The target was a SleB domain-containing cell wall hydrolase protein from Daphnia, possibly a single domain of it: MPLNKLSDDYQILLKTIFAECRGEPVLGQKAVAWVIKNRADLNCSYWGGNTIAGVCLHPGQFECWNADRRHLIEEMIRKEPGVYAKIDAWLPTVYLGSDPSGGADYYINPEIEGYPPWTTGCYRLQKIGNHQFYRGK

The starting design was a 75-residue minibinder: MSPDFRRFVEVFEREFAEKLMEEYGVSREEAERLARELKERYIEPNYRRLGRIPSNWFNYFFLFPGQEFIREVLE

This is the structural model for those sequences.
Amino acid sequence: MPLNKLSDDYQILLKTIFAECRGEPVLGQKAVAWVIKNRADLNCSYWGGNTIAGVCLHPGQFECWNADRRHLIEEMIRKEPGVYAKIDAWLPTVYLGSDPSGGADYYINPEIEGYPPWTTGCYRLQKIGNHQFYRGK
Amino acid sequence: MSPDFRRFVEVFEREFAEKLMEEYGVSREEAERLARELKERYIEPNYRRLGRIPSNWFNYFFLFPGQEFIREVLE
């Protein structure tokens, strides 16, 4: 079933993808959407439980939802409404397709973070755009 | 200390302590003490240096320094 655009889960997911990776290629944006779903499927409290909204809003998951940052999301949308609309166009069906991340539950930007030592304890998956994707062992 | 950081560490300490109790059988008091120690050793210094709470930070500290810390103090 496609995602319901009127649901809180959908609206929170859309804003999360936009704020987190609006500058990434579409395939990379889809991969991050899949990271969120894969975390929800794990249903761990420290990922935010078993809902898309729970994963997105859990403290420390996505910076855009911090109290000092969340007011900026609407400003960012106003500045790039075409990018927001493009994400909104494909997002309802994102989970009906394949997972472009290969099952990832984590990602980093290596140009900013390098390759921290913990990455050697994970399965290294695809690199898409600026993001290197991983799955924990 | 910002309200975002206070909320982050409050949730982190609670959830890490719950993990310790569930997975290692330590008392609530000991689990809470260990969670505070991990916060003080790893989270607070990084927050002082960076001044913000980036994406994925909960998972980073919970899984990686957290796992190493558990090995150090419980194994």
């Amino acid at each position: 079933m496609p995602l319901n655009k009127l649901s809180d889960d959908y609206q929170i997911l859309l804003k999360t993808i936009f704020a987190e990776c609006r500058g990434e290629p579409v395939l990379g944006q889809k991969a991050v959407a899949w990271v969120i779903k894969n975390r929800a499927d794990l249903n761990c409290s420290y990922w935010g439980g078993n809902t898309i909204a729970g994963v997105c809003l859990h403290p420390g998951q996505f910076e855009c939802w911090n109290a000092d940052r969340r007011h900026l999301i609407e400003e960012m949308i106003r500045k790039e409404p075409g990018v927001y609309a493009k994400i909104d166009a494909w997002l309802p069906t994102v989970y009906l397709g394949s997972d472009p991340s290969g099952g990832a539950d984590y990602y980093i930007n290596p140009e900013i973070e390098g390759y921290p030592p913990w990455t050697t304890g994970c399965y290294r998956l695809q690199k898409i755009g600026n993001h290197q994707f991983y799955r924990g062992k | 200390m910002s309200p975002d950081f206070r909320r982050f560490v409050e949730v982190f300490e609670r959830e890490f302590a719950e993990k310790l109790m569930e997975e290692y059988g330590v008392s609530r008091e000991e689990a809470e003490r260990l969670a505070r120690e991990l916060k003080e050793r790893y989270i607070e210094p990084n927050y002082r240096r960076l001044g913000r709470i980036p994406s994925n930070w909960f998972n980073y500290f919970f899984l990686f320094p957290g796992q190493e810390f558990i090995r150090e103090v419980l194994e």

The site centered on a target loop running through His58, Pro59, Gly60 and Gln61. Around it lay polar target residues, including Glu20, Arg39, Glu63 and Asn66, and the aromatic rings of Tyr46, Trp47, Tyr106 and Trp118. The binder met this surface with helix 1, helix 3 and the loop leading into helix 3, and all mutations below are in the binder. Every structure and every change in binding came from a model's prediction of the interface, not from measurement.

Round 1 made F8Y/S55T in the starting design. Phe8, in helix 1, lay against target Gly60, while the loop's Ser55 hydrogen-bonded to target Glu20 and the backbone of Glu63. The pair ranked far worse. No reliable binding pose emerged; the added hydroxyl or methyl may have crowded a close fit, but their effects could not be separated.

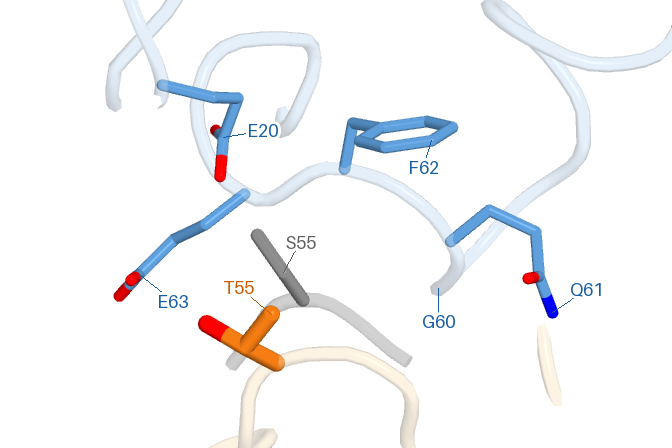
S55T is shown with target Glu20, Gln61 and Glu63, with the old side chain gray, the new one orange and target residues blue. Here and below, any dashes link polar atoms that lie close in one sampled model; a bond that most other predictions lack is treated as absent in the text.

Round 2 tried D4L/F8I/R52Y. In helix 1, Asp4 touched target Asn66 and Ala67 and hydrogen-bonded to the backbone of Ala67 and Asp68, while Phe8 covered target Gly60. The loop's Arg52 formed a salt bridge with target Glu63. The result was a large predicted loss, and the binder could not be placed with confidence. Leucine's side chain cannot hydrogen-bond and tyrosine has no positive charge, so lost polar contacts were a plausible cause.

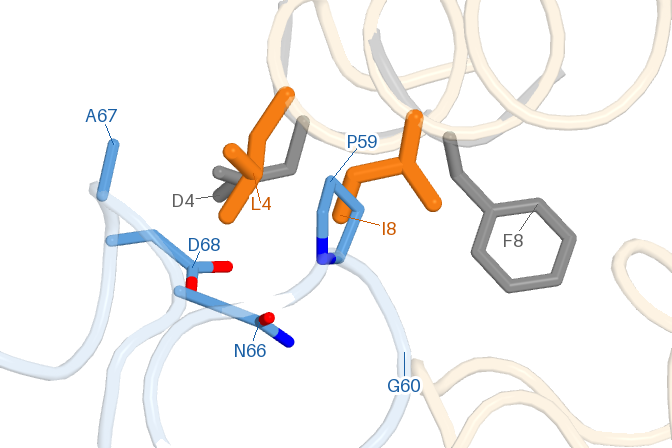
D4L and F8I are overlaid on the earlier pose, beside target Gly60, Asn66, Ala67 and Asp68.

Round 3 introduced P54N/N56Y/N59R. In the loop, Pro54 only grazed target Gly60 and Glu63, whereas Asn56 hydrogen-bonded to target Arg39 and, through its backbone, to Gly60, Gln61 and Tyr106. Asn59, in helix 3, rested against target Trp47 and Tyr106 and bonded to Gln61. The calculation strongly disfavored the variant and left its pose uncertain. The larger side chains may not have fitted this network, and removing proline may have loosened the loop.

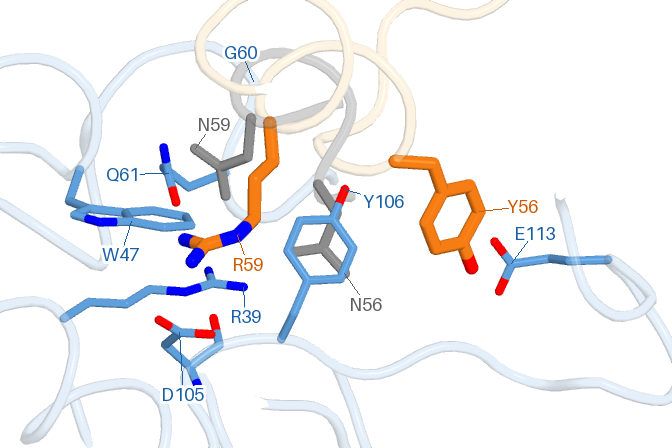
N56Y and N59R are overlaid on the earlier pose, among target Arg39, Trp47, Gln61 and Tyr106.

Round 4, D4Y/F8T/S55L, replaced the aspartate that bonded to the target backbone at Ala67 and Asp68, the ring over target Gly60, and the serine that bonded to target Glu20 and Glu63. It was far inferior by the score. There was no dependable pose to inspect, although leucine could not have supplied the hydrogen bonds of serine's hydroxyl.

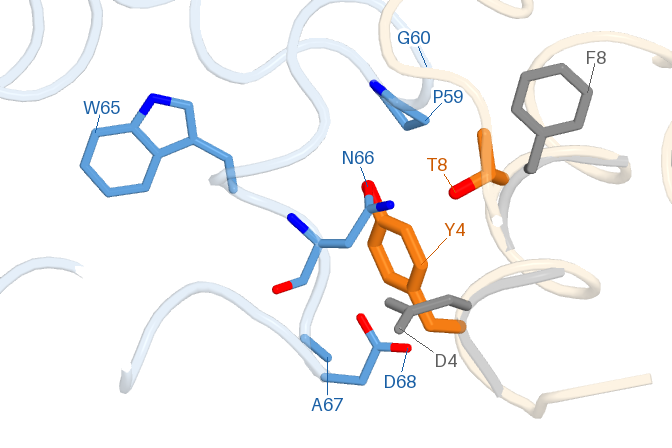
D4Y and F8T are superimposed on the earlier pose near target Gly60, Asn66, Ala67 and Asp68.

Round 5 paired E15K/F58M. Glu15, in helix 1, hydrogen-bonded to target His58. Phe58, in helix 3, nestled among target Tyr46, His58, Pro59 and Gly60, with a backbone hydrogen bond to Gly60. These mutations were predicted to be very harmful, and no clear binding arrangement remained. Flexible methionine may have been a poor substitute for a flat ring, though the charge reversal could also have been responsible.

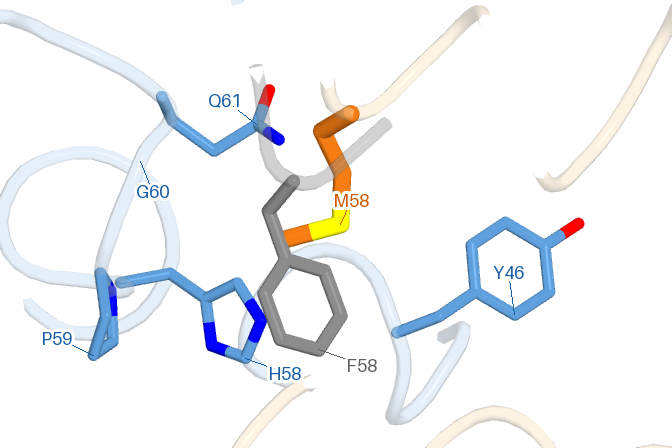
F58M appears with target Tyr46, His58, Pro59 and Gly60.

Round 6 altered helix 3 with F58K/N59Y/F64L. Phe58 sat between target Tyr46 and the central loop, Asn59 bonded to target Gln61, and Phe64 leaned on target Trp118. The variant ranked far worse than the starting design. Lys58 touched target Tyr46 and hydrogen-bonded to its backbone and to His58, but lacked the contacts with Pro59 and Gly60. Tyr59 bonded to target Asp105 in place of Gln61, and Leu64 still met target Trp118. The new hydrogen bonds apparently could not make up for a looser hold on the central loop.

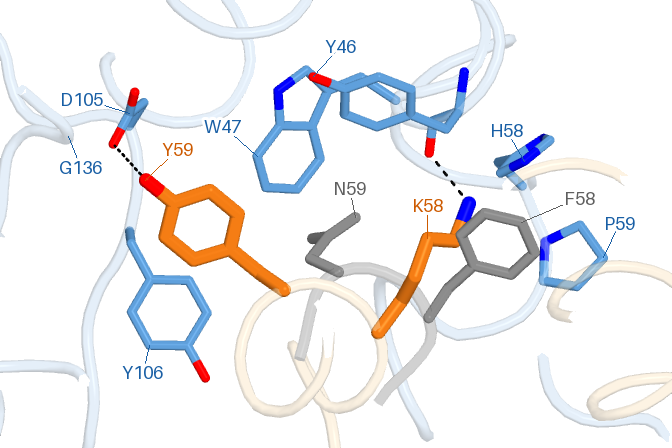
F58K and N59Y appear with target Tyr46, Trp47, His58, Asp105 and Tyr106.

Round 7 brought V11M/R52I/F62E. Val11, in helix 1, touched target Pro59, Arg52 paired with target Glu63, and the binder's Phe62, in helix 3, lay against target Tyr46. A large predicted loss followed, with no trustworthy pose. Losing the salt bridge or putting a carboxylate against an aromatic ring could each have been costly.

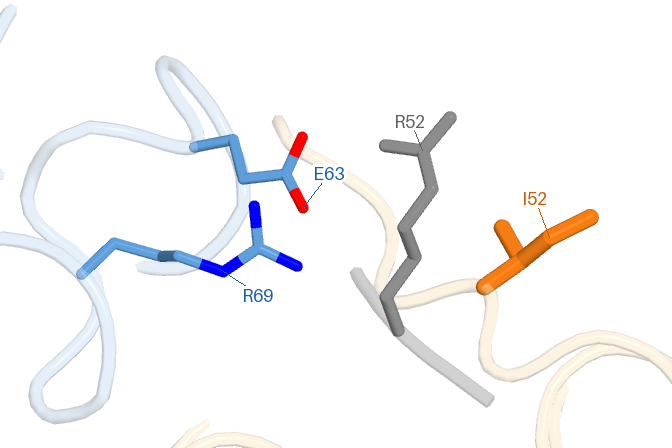
R52I is overlaid on the earlier pose beside target Glu63 and Arg69.

Round 8 tested P54R/E68Q. Pro54 made only glancing contact with target Gly60 and Glu63, and the binder's Glu68, in helix 3, had no consistent target partner. The variant was inferior by the score. Arg54 formed a salt bridge with target Glu63, while Arg52 stopped packing against that glutamate. Perhaps the arginines competed, or proline's rigidity was worth more than the added charge pair.

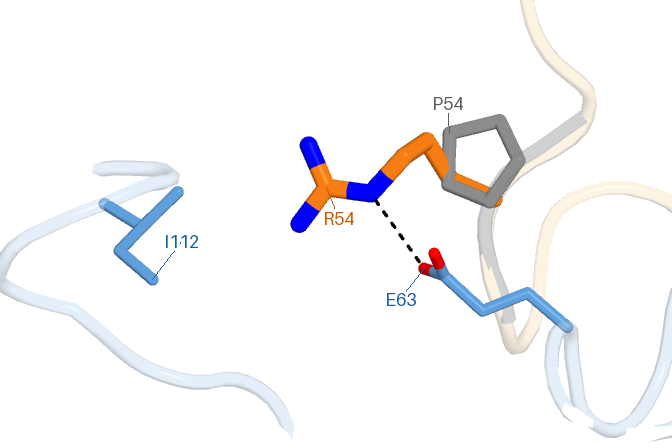
P54R is drawn with target Glu63 and Ile112.

Round 9 made R52L/P54L, replacing the arginine paired with target Glu63 and the proline that brushed it. The calculation heavily disfavored this combination. The pose was unresolved, but a loop stripped of both a charge partner and a backbone constraint might well have fitted this polar patch less readily.

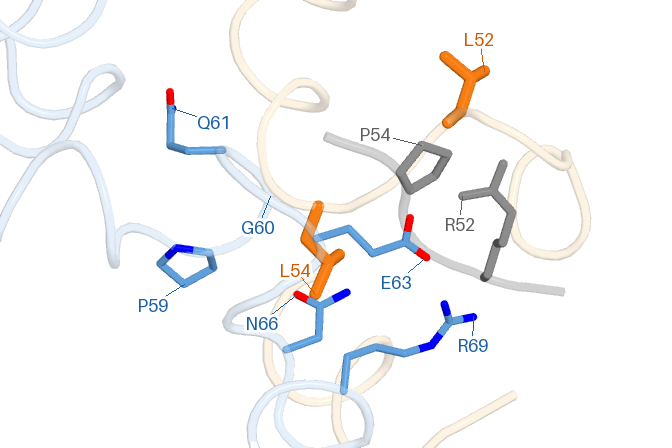
R52L and P54L are superimposed on the earlier pose near target Gly60, Glu63, Asn66 and Arg69.

Round 10 tried S55N/N59S/L63H. Ser55 bonded to target Glu20 and the Glu63 backbone, Asn59 contacted target Trp47, Gln61 and Tyr106, and Leu63, in helix 3, lay against target Tyr46 and Trp47. This variant ranked better and became the best design so far, with all three mutations carried forward.

Asn55 kept serine's partners. Ser59 touched target Tyr46 and Trp47 and hydrogen-bonded to Tyr106 and Gln61, while His63 only skimmed target Tyr46. Target Gln61 also gained bonds from binder Asn56 and the backbones of Phe58 and Ser59, although binder Glu15 lost its bond to target His58. The smaller residue at 59 may have let helix 3 settle closer around the glutamine, but no mutation was tested alone.

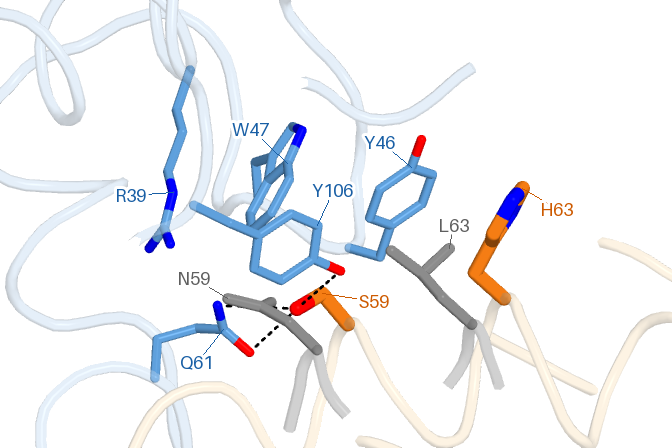
N59S and L63H appear among target Tyr46, Trp47, Gln61 and Tyr106.

Round 11 applied I53V/P65V to that design. The loop's Ile53 hydrogen-bonded through its backbone to target Asn66, and Pro65, in helix 3, made no lasting target contact. The pair gave a large predicted gain, and both mutations joined the best design so far. Val53 kept the backbone bond, and Val65 stayed off the target. Phe58 regained packing against target Gly60 and Phe64 reached target Tyr106, while Phe8 parted from target Pro59 and Ser59 from target Trp47. Proline lacks the backbone NH that a helix uses for hydrogen bonding, so its removal may have helped helix 3 present its rings, though I53V could also have contributed.

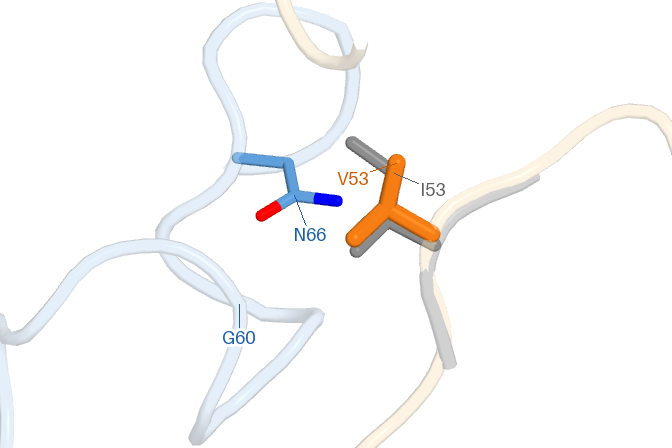
I53V is shown beside target Gly60 and Asn66.

Round 12 made F8W/V53R/N56Q in the updated design. Phe8 covered target Gly60, Val53 bonded to target Asn66, and Asn56 linked target Arg39, Gly60 and Gln61 while resting on Tyr106. The set was predicted to be highly harmful and yielded no convincing pose. Every replacement was larger, so crowding was a reasonable guess; even glutamine, which keeps asparagine's amide, holds it farther from the backbone.

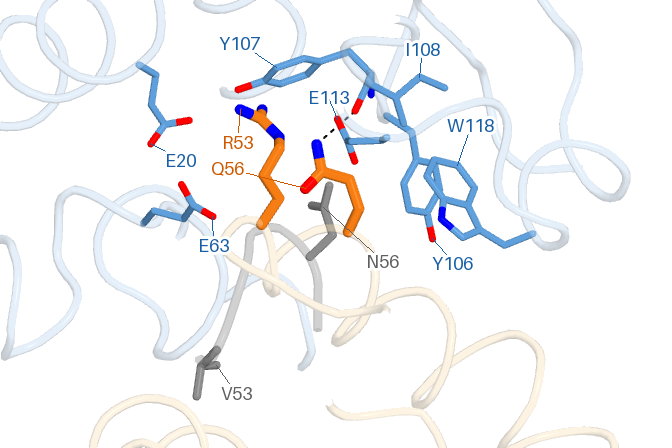
N56Q and V53R appear with target Glu20, Glu63, Tyr106 and Trp118.

Round 13 introduced R52H/N56Y/F58Y. Arg52 paired with target Glu63, Asn56 bonded to target Arg39 and Gln61, and Phe58 lay between target Tyr46 and the central loop. The variant ranked far worse than the best design so far. Its placement was uncertain, but mostly neutral histidine would be a poor salt-bridge partner, and tyrosine was unlikely to reproduce asparagine's bonding geometry.

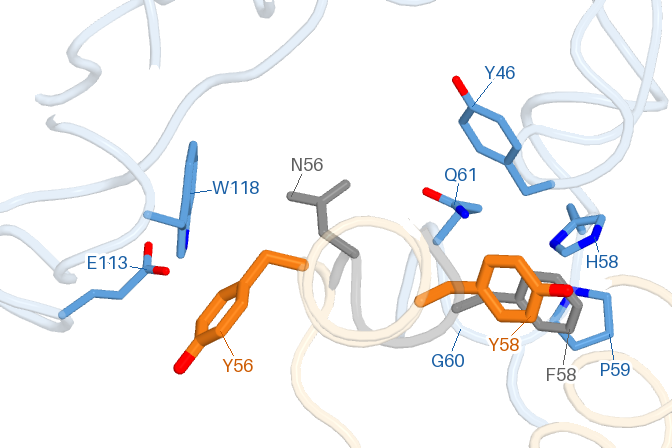
F58Y and N56Y are drawn with target Tyr46, His58, Gln61 and Trp118.

Round 14 combined D4L/N56W. Asp4 held the target backbone at Ala67 and Asp68, and Asn56 sat among target Arg39, Gln61 and Tyr106. The calculation strongly disfavored the pair and settled on no reliable pose. Both mutations swapped a compact polar group for a largely hydrophobic one, probably sacrificing hydrogen bonds.

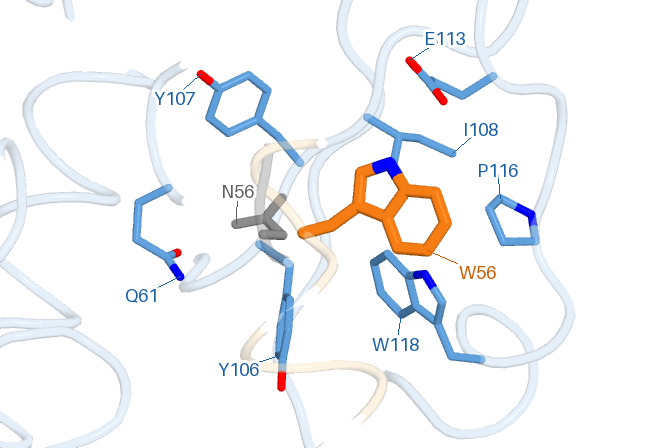
N56W is shown with target Gln61, Tyr106, Tyr107 and Trp118.

Round 15 tested E22R/V26A/H63L. Glu22, in helix 1, and Val26, in the following loop, had no persistent target contacts, while His63 by now rested against target Tyr46. The outcome was a predicted loss. The restored Leu63 also touched target Tyr46, Ser59 shifted its packing from target Tyr46 to Trp47, and binder Arg7 met target Pro59. These small shifts did not clearly explain the result, and the mutations away from the interface may have mattered too.

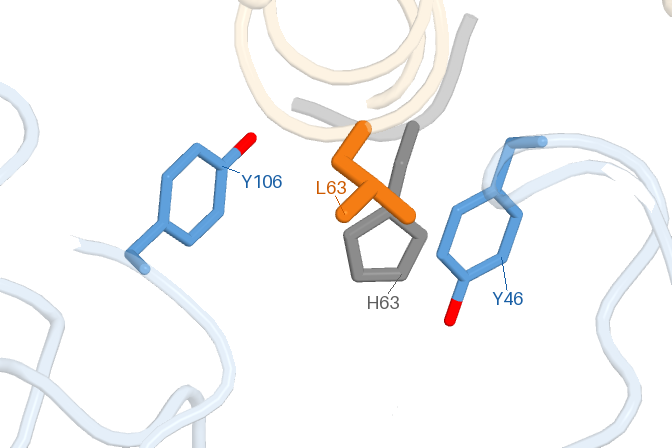
H63L appears beside target Tyr46 and Tyr106.

Round 16 brought R52Q/F58E/F62V. Arg52 supplied the salt bridge to target Glu63, and binder Phe58 and Phe62 both pressed against target Tyr46, with Phe58 also lining the central loop. The variant was far inferior by the score and lacked a well-defined pose. Removing both rings while placing a charge in a sheltered spot was a likely cost, on top of the missing salt bridge.

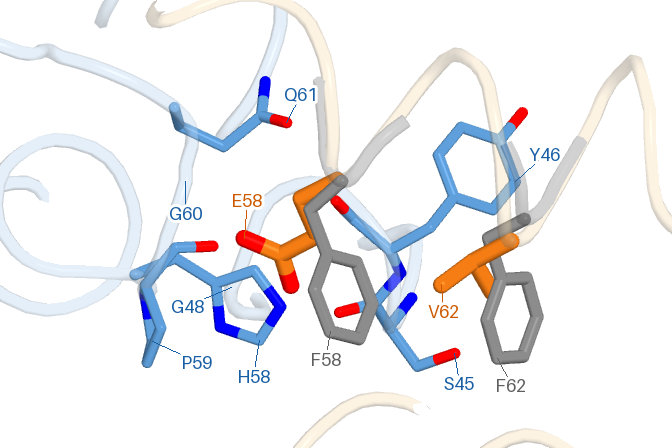
F58E and F62V are overlaid on the earlier pose near target Tyr46, His58, Pro59 and Gly60.

Round 17 tried F58Y/F64L. Phe58 contacted target Tyr46 and the stretch from His58 to Gln61, and Phe64 touched target Tyr106, Trp118 and Cys122. The predicted loss was large. Tyr58 kept the backbone bonds but lost target Pro59, as did binder Val11, and Leu64 no longer reached target Cys122. New hydrogen bonds joined Asn56 to the target's Tyr107 backbone and Ser59 to target Trp47. As in round 6, added hydrogen bonds seemed not to compensate for poorer packing, though either mutation could have dominated.

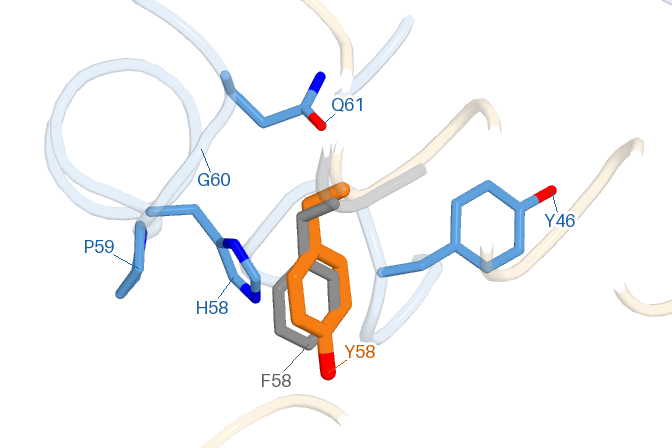
F58Y is drawn with target Tyr46, His58, Pro59, Gly60 and Gln61.

Round 18 made V53Q/P54N in the loop, where Val53's backbone bonded to target Asn66 and Pro54 lightly touched target Gly60 and Glu63. The pair ranked far worse. Both new residues only grazed the target, and the bond to Asn66 disappeared. Asn55 gained contact with target Gln61, but Arg52 lost packing against target Glu63, and Phe58 against target Pro59. This spread of changes suggested that the replaced residues had helped shape the loop and position their neighbors.

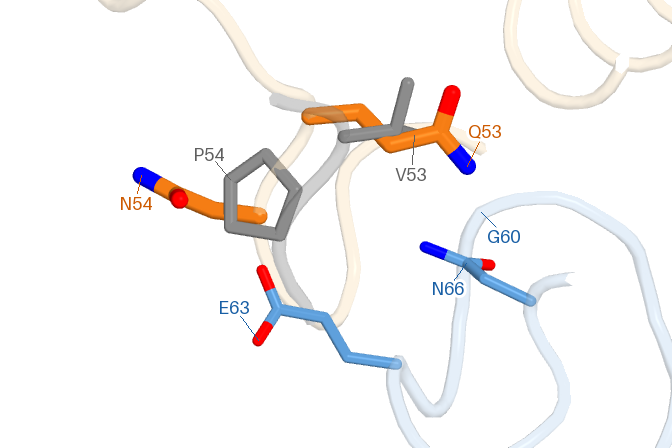
V53Q and P54N appear with target Gly60, Glu63 and Asn66.

The best design overall came from round 11 and carried I53V/S55N/N59S/L63H/P65V. It ranked far better than the start, and its interface was predicted with confidence.

Its sequence was: MSPDFRRFVEVFEREFAEKLMEEYGVSREEAERLARELKERYIEPNYRRLGRVPNNWFSYFFHFVGQEFIREVLE

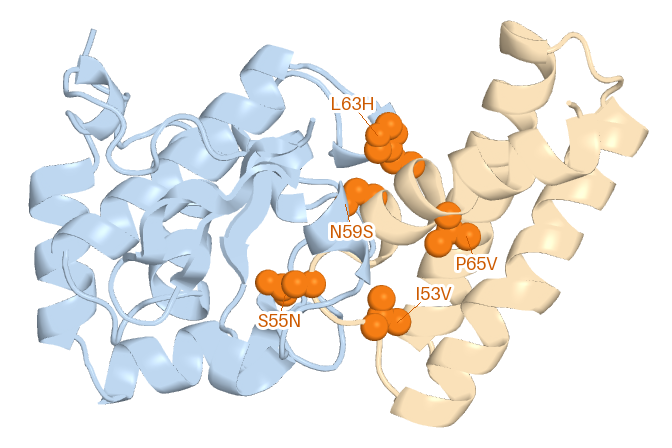
The whole final complex shows the target in pale blue and the binder in pale orange, with side chains that differ from the start as orange spheres.

The predictions favored a binder whose loop and early helix 3 fitted closely around target Gly60 and Gln61, with backbone hydrogen bonds from binder residues 56 to 59. Compact polar side chains suited this center: Asn55 for target Glu20 and Glu63, Asn56 for target Arg39 and Gln61, and Ser59 for target Gln61 and Tyr106. Rings supplied the surrounding packing, with Phe58 between target Tyr46 and the central loop, binder Phe62 and His63 on target Tyr46, and binder Tyr60 and Phe64 on target Trp118. At the edge, the favored design kept Arg52's positive charge beside target Glu63, Asp4 as an acceptor for the target backbone, and nonpolar Phe8 and Val11 over target Gly60 and Pro59.

Because mutations always came in groups, the preference at any one position remained an inference. Within that limit, the predictions favored valine at binder positions 53 and 65 and a retained proline at 54. They disfavored combinations that enlarged Asn56, put a bulky residue at 59, removed the charge of Asp4 or Arg52, or replaced Phe8, Phe58 or Phe64, even with a chemically similar side chain.